A binder for this site on archaeal peptidyl-tRNA hydrolase must fit a chemically mixed surface. Helices present leucines and aromatic rings among polar and charged side chains, and neighboring loops add further charges. Burying the nonpolar groups is favorable, but each polar group stripped of water needs a new partner. Here a nanobody is mutated against that surface. All structures and outcomes are computed predictions, with no binding experiments behind them.

Target sequence: MTMVMVTRRDLKLSVGKLAAQCGHAVMECALRAKKEIPRSLEKYRREGARKIVLTVKNLKDLELLYDQVQGYGMICHLVRDAGHTEIPSGTVTVLGIGPASRKEIDKFTSELQLH

Starting nanobody: EVQLVESGGGLVQPGGSLTLSCAASGSISSFNSMAWYRQAPGKKRELVAGIYSSGDIIYMDSVKGRFTISRDNAKNSVYLQMNSLRAEDTAVYYCAAILIKGGDATAYWGQGTLVTVSS

Predicted complex (target, then binder):
């Protein structure tokens, strides 16, 4: 089991802001997993709650990936910035994916670059 | 890069059927997925159905049980069988080839085919 956060290379977020945005993605994905796939979430937690941060070039690529993951039926969440930061309010910053099996998540993420 | 050409759109009455075809200029087996998207006037483009290289198939909720996506790798073609059509299915339908490689996600789009469901 793994969880992936996909970030945008074009935003150049500070380390602290990026960490916060990824944290939001983790929280929303975990909350949905608790409601929708509670046994899989428990397995993910028992296995050590593995998290990977990857990147895509820009918003267009992030939204394309979101469409594919959401259409597949995997837990995912698009994080939007609340506007207390270095970027405009409502900016999409991070896509959270999972928790899901490594086999499933690799279909979408295996060729993406690590952050 | 790949060129995609959709066909099979047209005017059909509610409850009717259409088959959309998407012909690719090259091998479709190398893409992560092939998909159909649609866009109605004034609406955001939305994923309708997808078929992954693994053979896994996805549908948006509103078309499940009515639409069937399929592919023929030997003919480099993807199909969308649309049954029990409704007025809300009226849209321009786009074929897409999705490639996730070299650290990026890319979609190659066809020019679209219009489907109109009207009595």
């Amino acid at each position: 089991m793994t969880m992936v956060m996909v970030t945008r290379r074009d935003l150049k977020l500070s380390v602290g802001k990026l960490a916060a945005q990824c944290g939001h993605a983790v929280m929303e994905c975990a909350l949905r997993a608790k409601k929708e796939i509670p046994r899989s979430l428990e397995k993910y937690r028992r296995e050590g709650a593995r998290k990977i941060v990857l990147t895509v070039k820009n918003l267009k690529d992030l939204e394309l990936l979101y469409d594919q993951v959401q259409g597949y039926g995997m837990i995912c969440h698009l994080v939007r910035d609340a506007g207390h930061t270095e970027i405009p309010s409502g900016t999409v910053t991070v896509l959270g994916i999972g928790p899901a099996s490594r086999k499933e998540i690799d279909k979408f993420t295996s060729e993406l670059q690590l952050h | 890069e790949v060129q995609l050409v959709e066909s099979g759109g047209g005017l059909v009455q509610p409850g009717g059927s259409l088959t959309l075809s998407c012909a690719a200029s090259g091998s479709i087996s190398s893409f992560n997925s092939m998909a159909w998207y649609r866009q109605a006037p004034g609406k955001k483009r939305e994923l309708v159905a997808g078929i992954y290289s693994s053979g896994d198939i996805i549908y948006m909720d509103s078309v499940k049980g009515r639409f069937t996506i399929s592919r023929d790798n030997a003919k480099n073609s993807v199909y969308l069988q649309m049954n029990s059509l409704r007025a809300e299915d009226t849209a321009v339908y786009y074929c897409a080839a999705i490639l996730i490689k070299g650290g990026d996600a890319t979609a190659y789009w066809g020019q679209g085919t219009l489907v109109t469901v009207s009595s």

Residues are numbered sequentially along each chain, not by an antibody scheme. Every mutation is in the binder.

Asparagine in place of Gly103 with histidine in place of Ala105, both in CDR3, is predicted to be highly unfavorable relative to the start. Gly103 makes a backbone hydrogen bond to target Glu111, while Ala105 grazes target Asp61 and Leu64. The variant cannot be docked reliably, so its contacts are unknown and either mutation could be responsible.

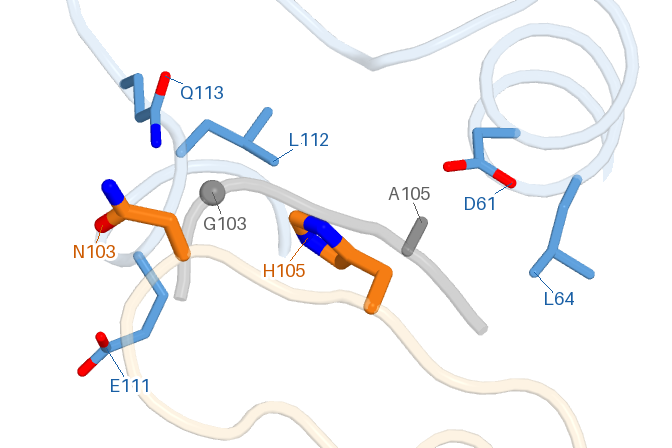
Asn103 and His105 (orange) in place of Gly103 and Ala105 (gray), overlaid on the earlier pose beside target Asp61, Leu64 and Glu111 (blue). These views use one predicted model apiece and draw its polar contacts as dashes; the discussion ignores those that don't recur across predictions.

One would expect leucine in place of Ile100 with proline in place of Gly103 to bind far more weakly than the start. Ile100 of CDR3 rests against target Phe108 and Leu112. No dependable pose emerges for the variant. Proline restricts the backbone and lacks an amide hydrogen, which could disrupt pairing with target Glu111, though leucine may share the blame.

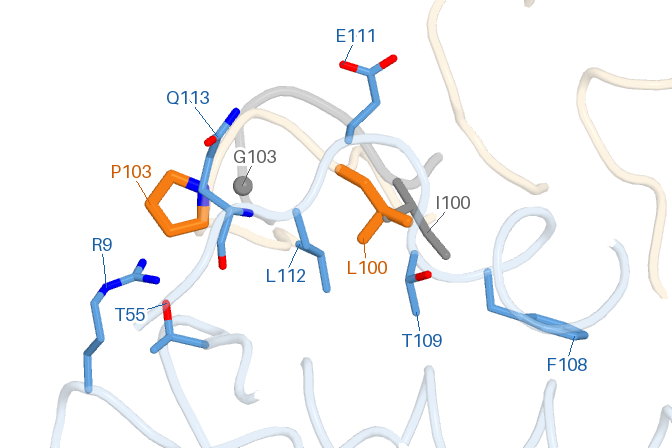
Leu100 and Pro103 in place of Ile100 and Gly103, near target Phe108, Glu111 and Leu112.

With tryptophan in place of Asp56 and lysine in place of Thr106, modelled affinity is greatly diminished from the start. Asp56 of CDR2 hydrogen-bonds to target Tyr72 and forms a salt bridge with target Lys107; Thr106 of CDR3 only brushes target Leu64. The new contacts are uncertain, but losing the carboxylate is a plausible cost.

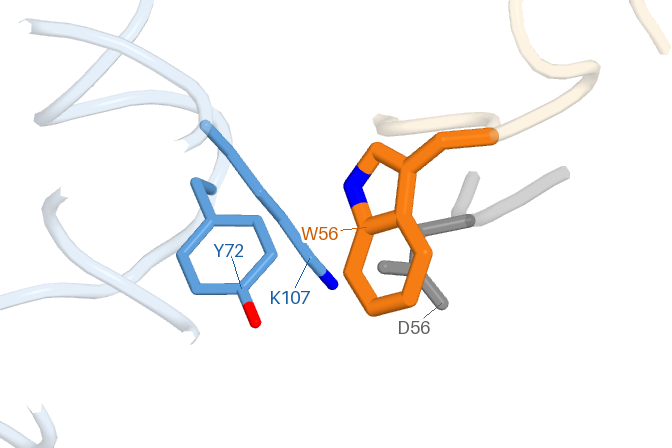
Tryptophan in place of Asp56, beside target Tyr72 and Lys107.

Isoleucine in place of Asp56 with asparagine in place of Asp104 gives a predicted affinity loss against the start. Asp104 of CDR3 pairs with target Arg9 but lies near the like charge of target Asp61. Giving up both aspartates' salt bridges may outweigh any relief from repulsion, although there is no trustworthy pose to confirm this.

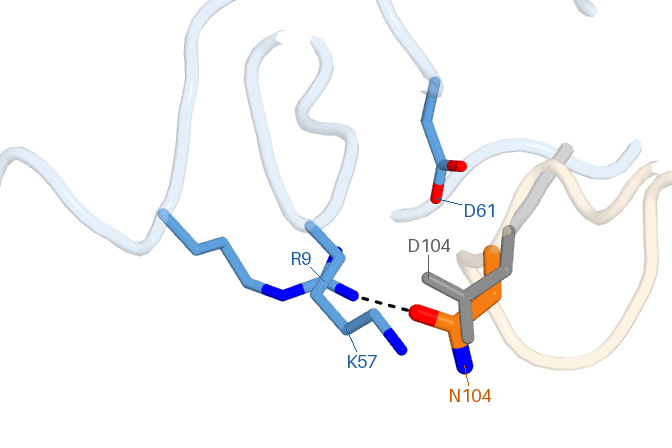
Asparagine in place of Asp104, near target Arg9, Lys57 and Asp61.

With threonine in place of Tyr52 and lysine in place of Asp56, computed binding is much weaker than at the start. Tyr52 of CDR2 lies against target Tyr72 and Phe108 and hydrogen-bonds to the backbone of target Gln68. The variant's placement is unresolved, but threonine presumably covers less surface, and lysine could repel target Lys107.

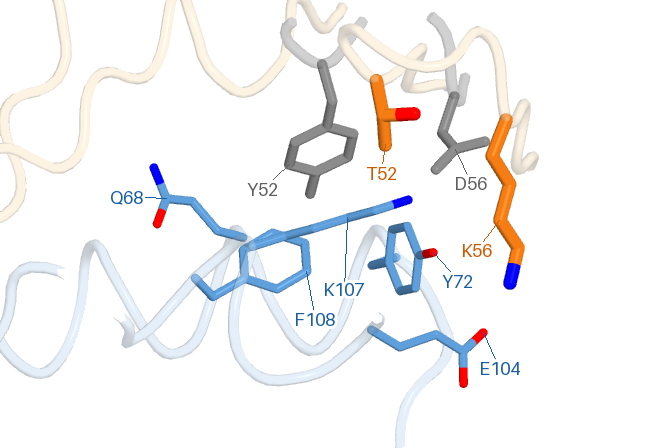
Thr52 and Lys56 in place of Tyr52 and Asp56, near target Tyr72, Lys107 and Phe108.

Serine in place of both Lys101 and Ala107, in CDR3, is predicted to make a far looser binder than the start. Lys101 barely reaches target Glu111, and Ala107 sits on target Leu64. The variant has no reliable pose, and these modest contacts do not explain so large a loss.

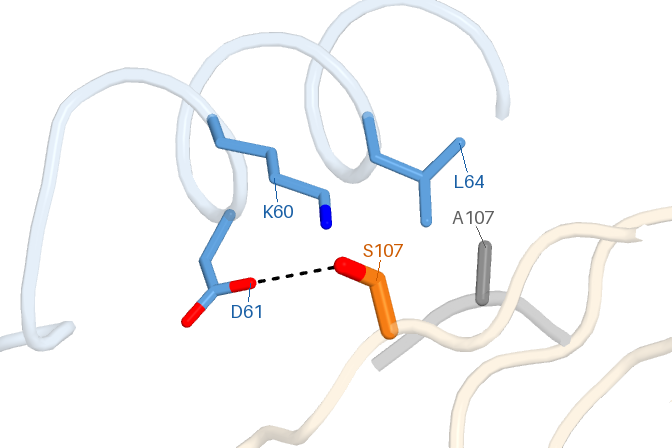
Serine in place of Ala107, near target Lys60, Asp61 and Leu64.

Serine in place of Ile58 with leucine in place of Ala105 is predicted to be highly favorable relative to the start. In CDR2, Ser58 keeps isoleucine's contact with target Gly71 and adds a hydrogen bond to its backbone. Leu105 packs against target Asp61, Leu64 and Leu65, a patch alanine scarcely reached. Framework Trp109 takes over from binder Ile98 and Ala107 on target Leu64, and binder Asp104 no longer lies close to target Asp61. Both mutations may contribute, and both carry forward in the best design so far.

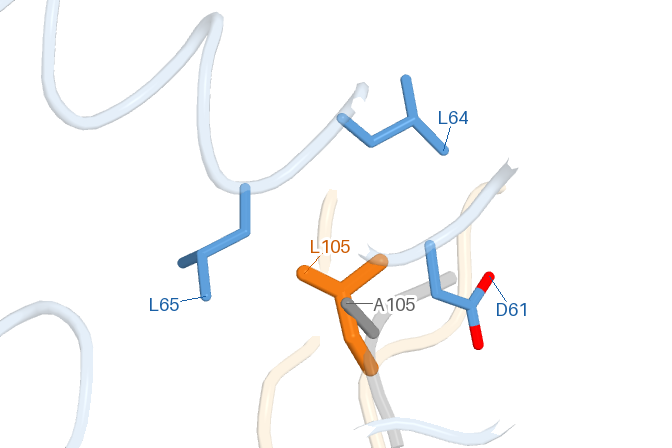
Leucine in place of Ala105, beside target Asp61, Leu64 and Leu65.

One would expect the variant with leucine in place of Met34 to bind about as tightly as that design. Neither side chain at this CDR1 position touches the target consistently, and methionine stays.

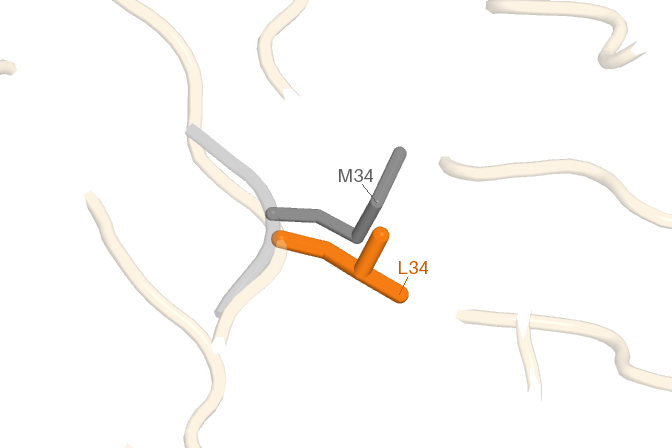
Leucine in place of Met34, with no target residue close enough to draw.

With aspartate in place of Ser58, predicted affinity falls far below that of the best design so far. Aspartate still touches target Gly71 but loses the hydrogen bond, perhaps because a carboxylate cannot donate one to a backbone carbonyl. Framework Tyr37 and Trp109 also lose their respective contacts with target Asp67 and Leu64.

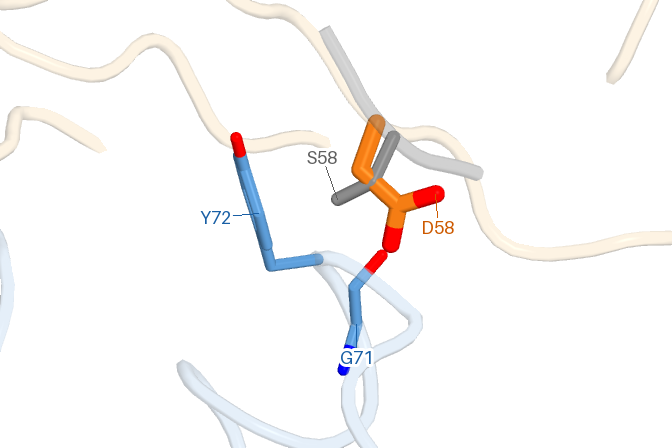
Aspartate in place of Ser58, beside target Gly71 and Tyr72.

Aspartate in place of Gly103 with lysine in place of Asp104 brings a computed affinity loss against the same design. The loop rearranges: binder Gly102 inherits Gly103's backbone bonds to target Glu111 and Gln113, while Asp103 takes over the salt bridge to target Arg9 and pairs with the backbone of target Lys57. Lys104 merely skims target Asp61. Framework Leu47 and Trp109 lose packing on the target, which may outweigh these compensations.

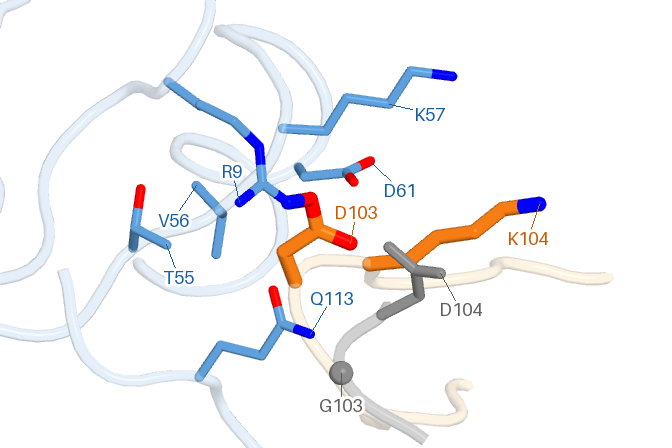
Asp103 and Lys104 in place of Gly103 and Asp104, with the old binder overlaid on the new pose near target Arg9, Lys57 and Asp61.

With isoleucine in place of Ser33 and aspartate in place of Ser54, modelled binding is stronger than for the best design so far. In CDR1, Ile33 trades serine's hydrogen bond to target Gln68 for packing on that residue and target Phe108. In CDR2, Asp54 turns a marginal contact with target Lys107 into a salt bridge. Binder Tyr52 and Ser58 lose their hydrogen bonds to the target backbone, but the added packing and charge pairing apparently more than compensate. Both mutations are kept.

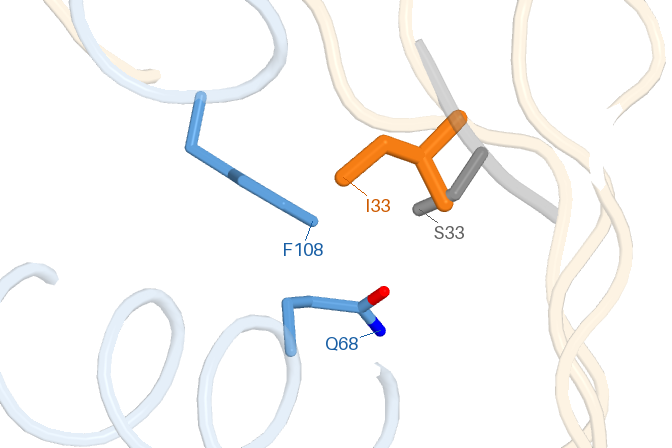
Isoleucine in place of Ser33, beside target Gln68 and Phe108.

Phenylalanine in place of Ile100 is expected to leave this updated binder neither tighter nor looser. The ring keeps contact with target Phe108 and Glu111 and exchanges target Leu112 for Leu65, seemingly an even trade. Isoleucine stays.

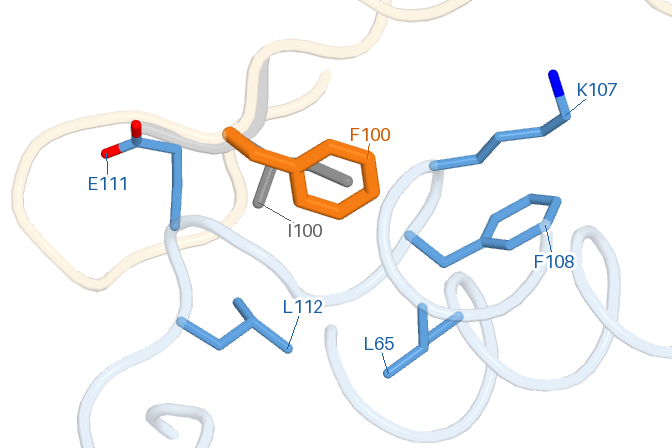
Phenylalanine in place of Ile100, among target Leu65, Phe108, Glu111 and Leu112.

Phenylalanine in place of Tyr52 is predicted to be favorable, and it joins the best design so far. The ring still packs against target Tyr72 and Phe108, though no longer against Lys107. Tyr52 had already lost its hydrogen bond to the target, so removing the hydroxyl may spare the cost of burying an unpaired polar group.

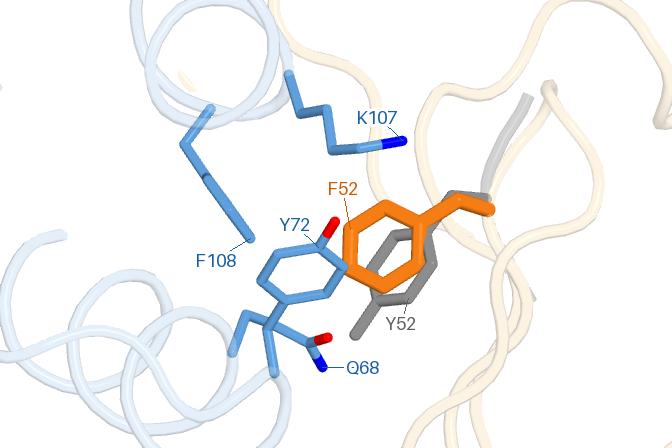
Phenylalanine in place of Tyr52, near target Gln68, Tyr72, Lys107 and Phe108.

One would expect lysine in place of Ser58 to make that design bind far more weakly. Serine by now only grazes target Gly71 and Tyr72; lysine packs on both and hydrogen-bonds to the latter's backbone. Elsewhere, binder Leu47, Ile100 and Gly103 lose contacts with target Asp67, Glu111 and Gln113, respectively. The long side chain may gain local contacts by unseating the wider interface.

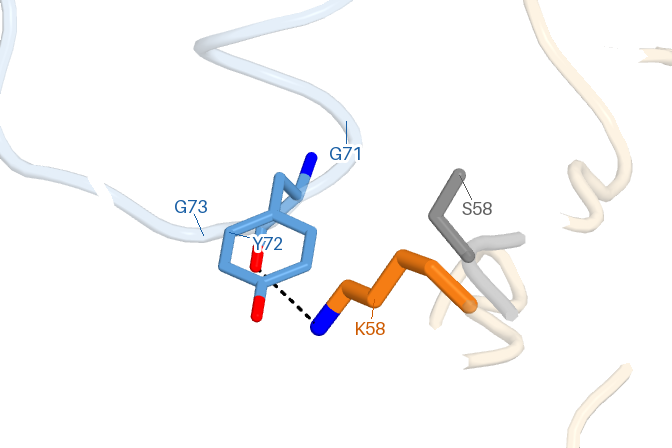
Lysine in place of Ser58, beside target Gly71, Tyr72 and Gly73.

With phenylalanine in place of Ile100 and glycine in place of Ala107, the predicted affinity of the best design so far is roughly retained. Phe100 keeps isoleucine's partners and adds target Leu65, position 107 remains barely in reach of target Leu64, and framework Tyr37 gains a hydrogen bond to target Asp67. The extra contacts bring no evident benefit, and neither mutation is kept.

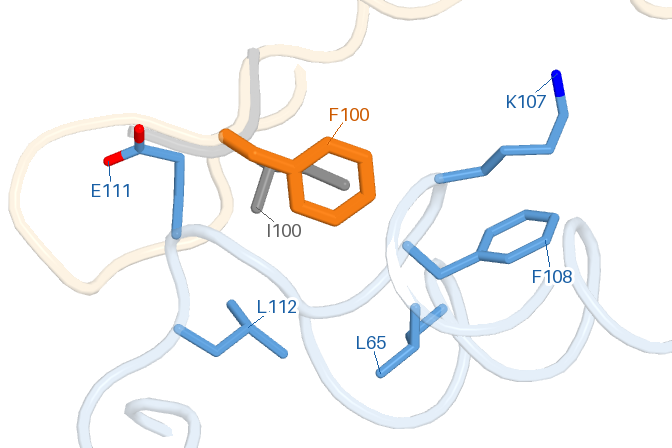
Phenylalanine in place of Ile100, near target Leu65, Phe108 and Leu112.

Valine in place of Asn32 with asparagine in place of Ile33 gives a large predicted affinity loss against the best design so far. In CDR1, Val32 gives up only a glancing contact with target Lys107. Asn33 brushes that lysine but abandons the packing on target Gln68 and Phe108. This seems the likelier cause, although the two mutations are not separated.

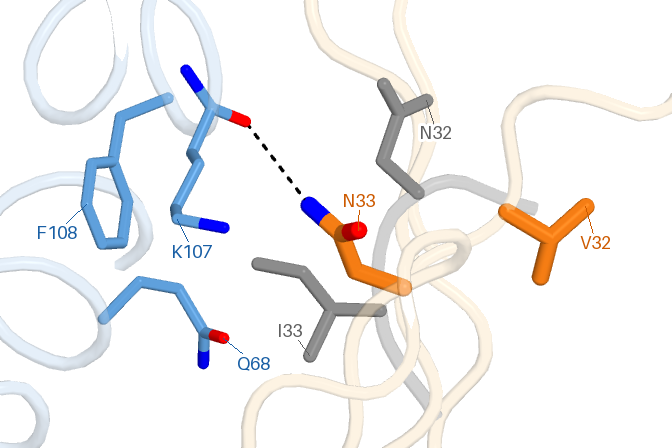
Val32 and Asn33 in place of Asn32 and Ile33, near target Gln68, Lys107 and Phe108.

The best design overall carries Ile33, Phe52, Asp54, Ser58 and Leu105. Its interface is modelled with confidence, and it is predicted to bind far better than the start.

Final sequence: EVQLVESGGGLVQPGGSLTLSCAASGSISSFNIMAWYRQAPGKKRELVAGIFSDGDISYMDSVKGRFTISRDNAKNSVYLQMNSLRAEDTAVYYCAAILIKGGDLTAYWGQGTLVTVSS

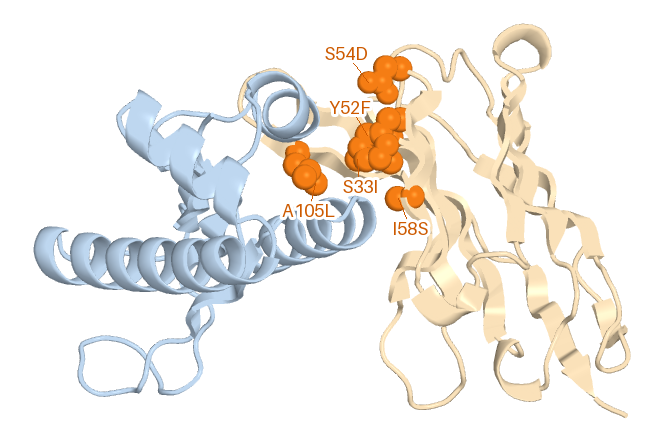
The final complex, with the target pale blue, the binder pale orange and side chains that differ from the start as orange spheres.

For this target, the predictions favor nonpolar packing bordered by acidic side chains. Binder Ile33, Phe52 and isoleucine or phenylalanine at 100 gather around target Phe108, while binder Leu105 covers target Leu64 and Leu65, supported along that helix by framework Tyr37, Leu47 and Trp109. Binder Asp54 and Asp56 pair with target Lys107, and binder Asp104 with target Arg9. Small residues are favored at two positions: neutral serine at 58, and glycine at 103, whose backbone pairs with the target's loop. The models argue against aspartate or lysine at 58 and, less directly because the mutations came in pairs, against replacing Gly103, removing the acids at 56 and 104, or putting small polar residues at 33 and 52.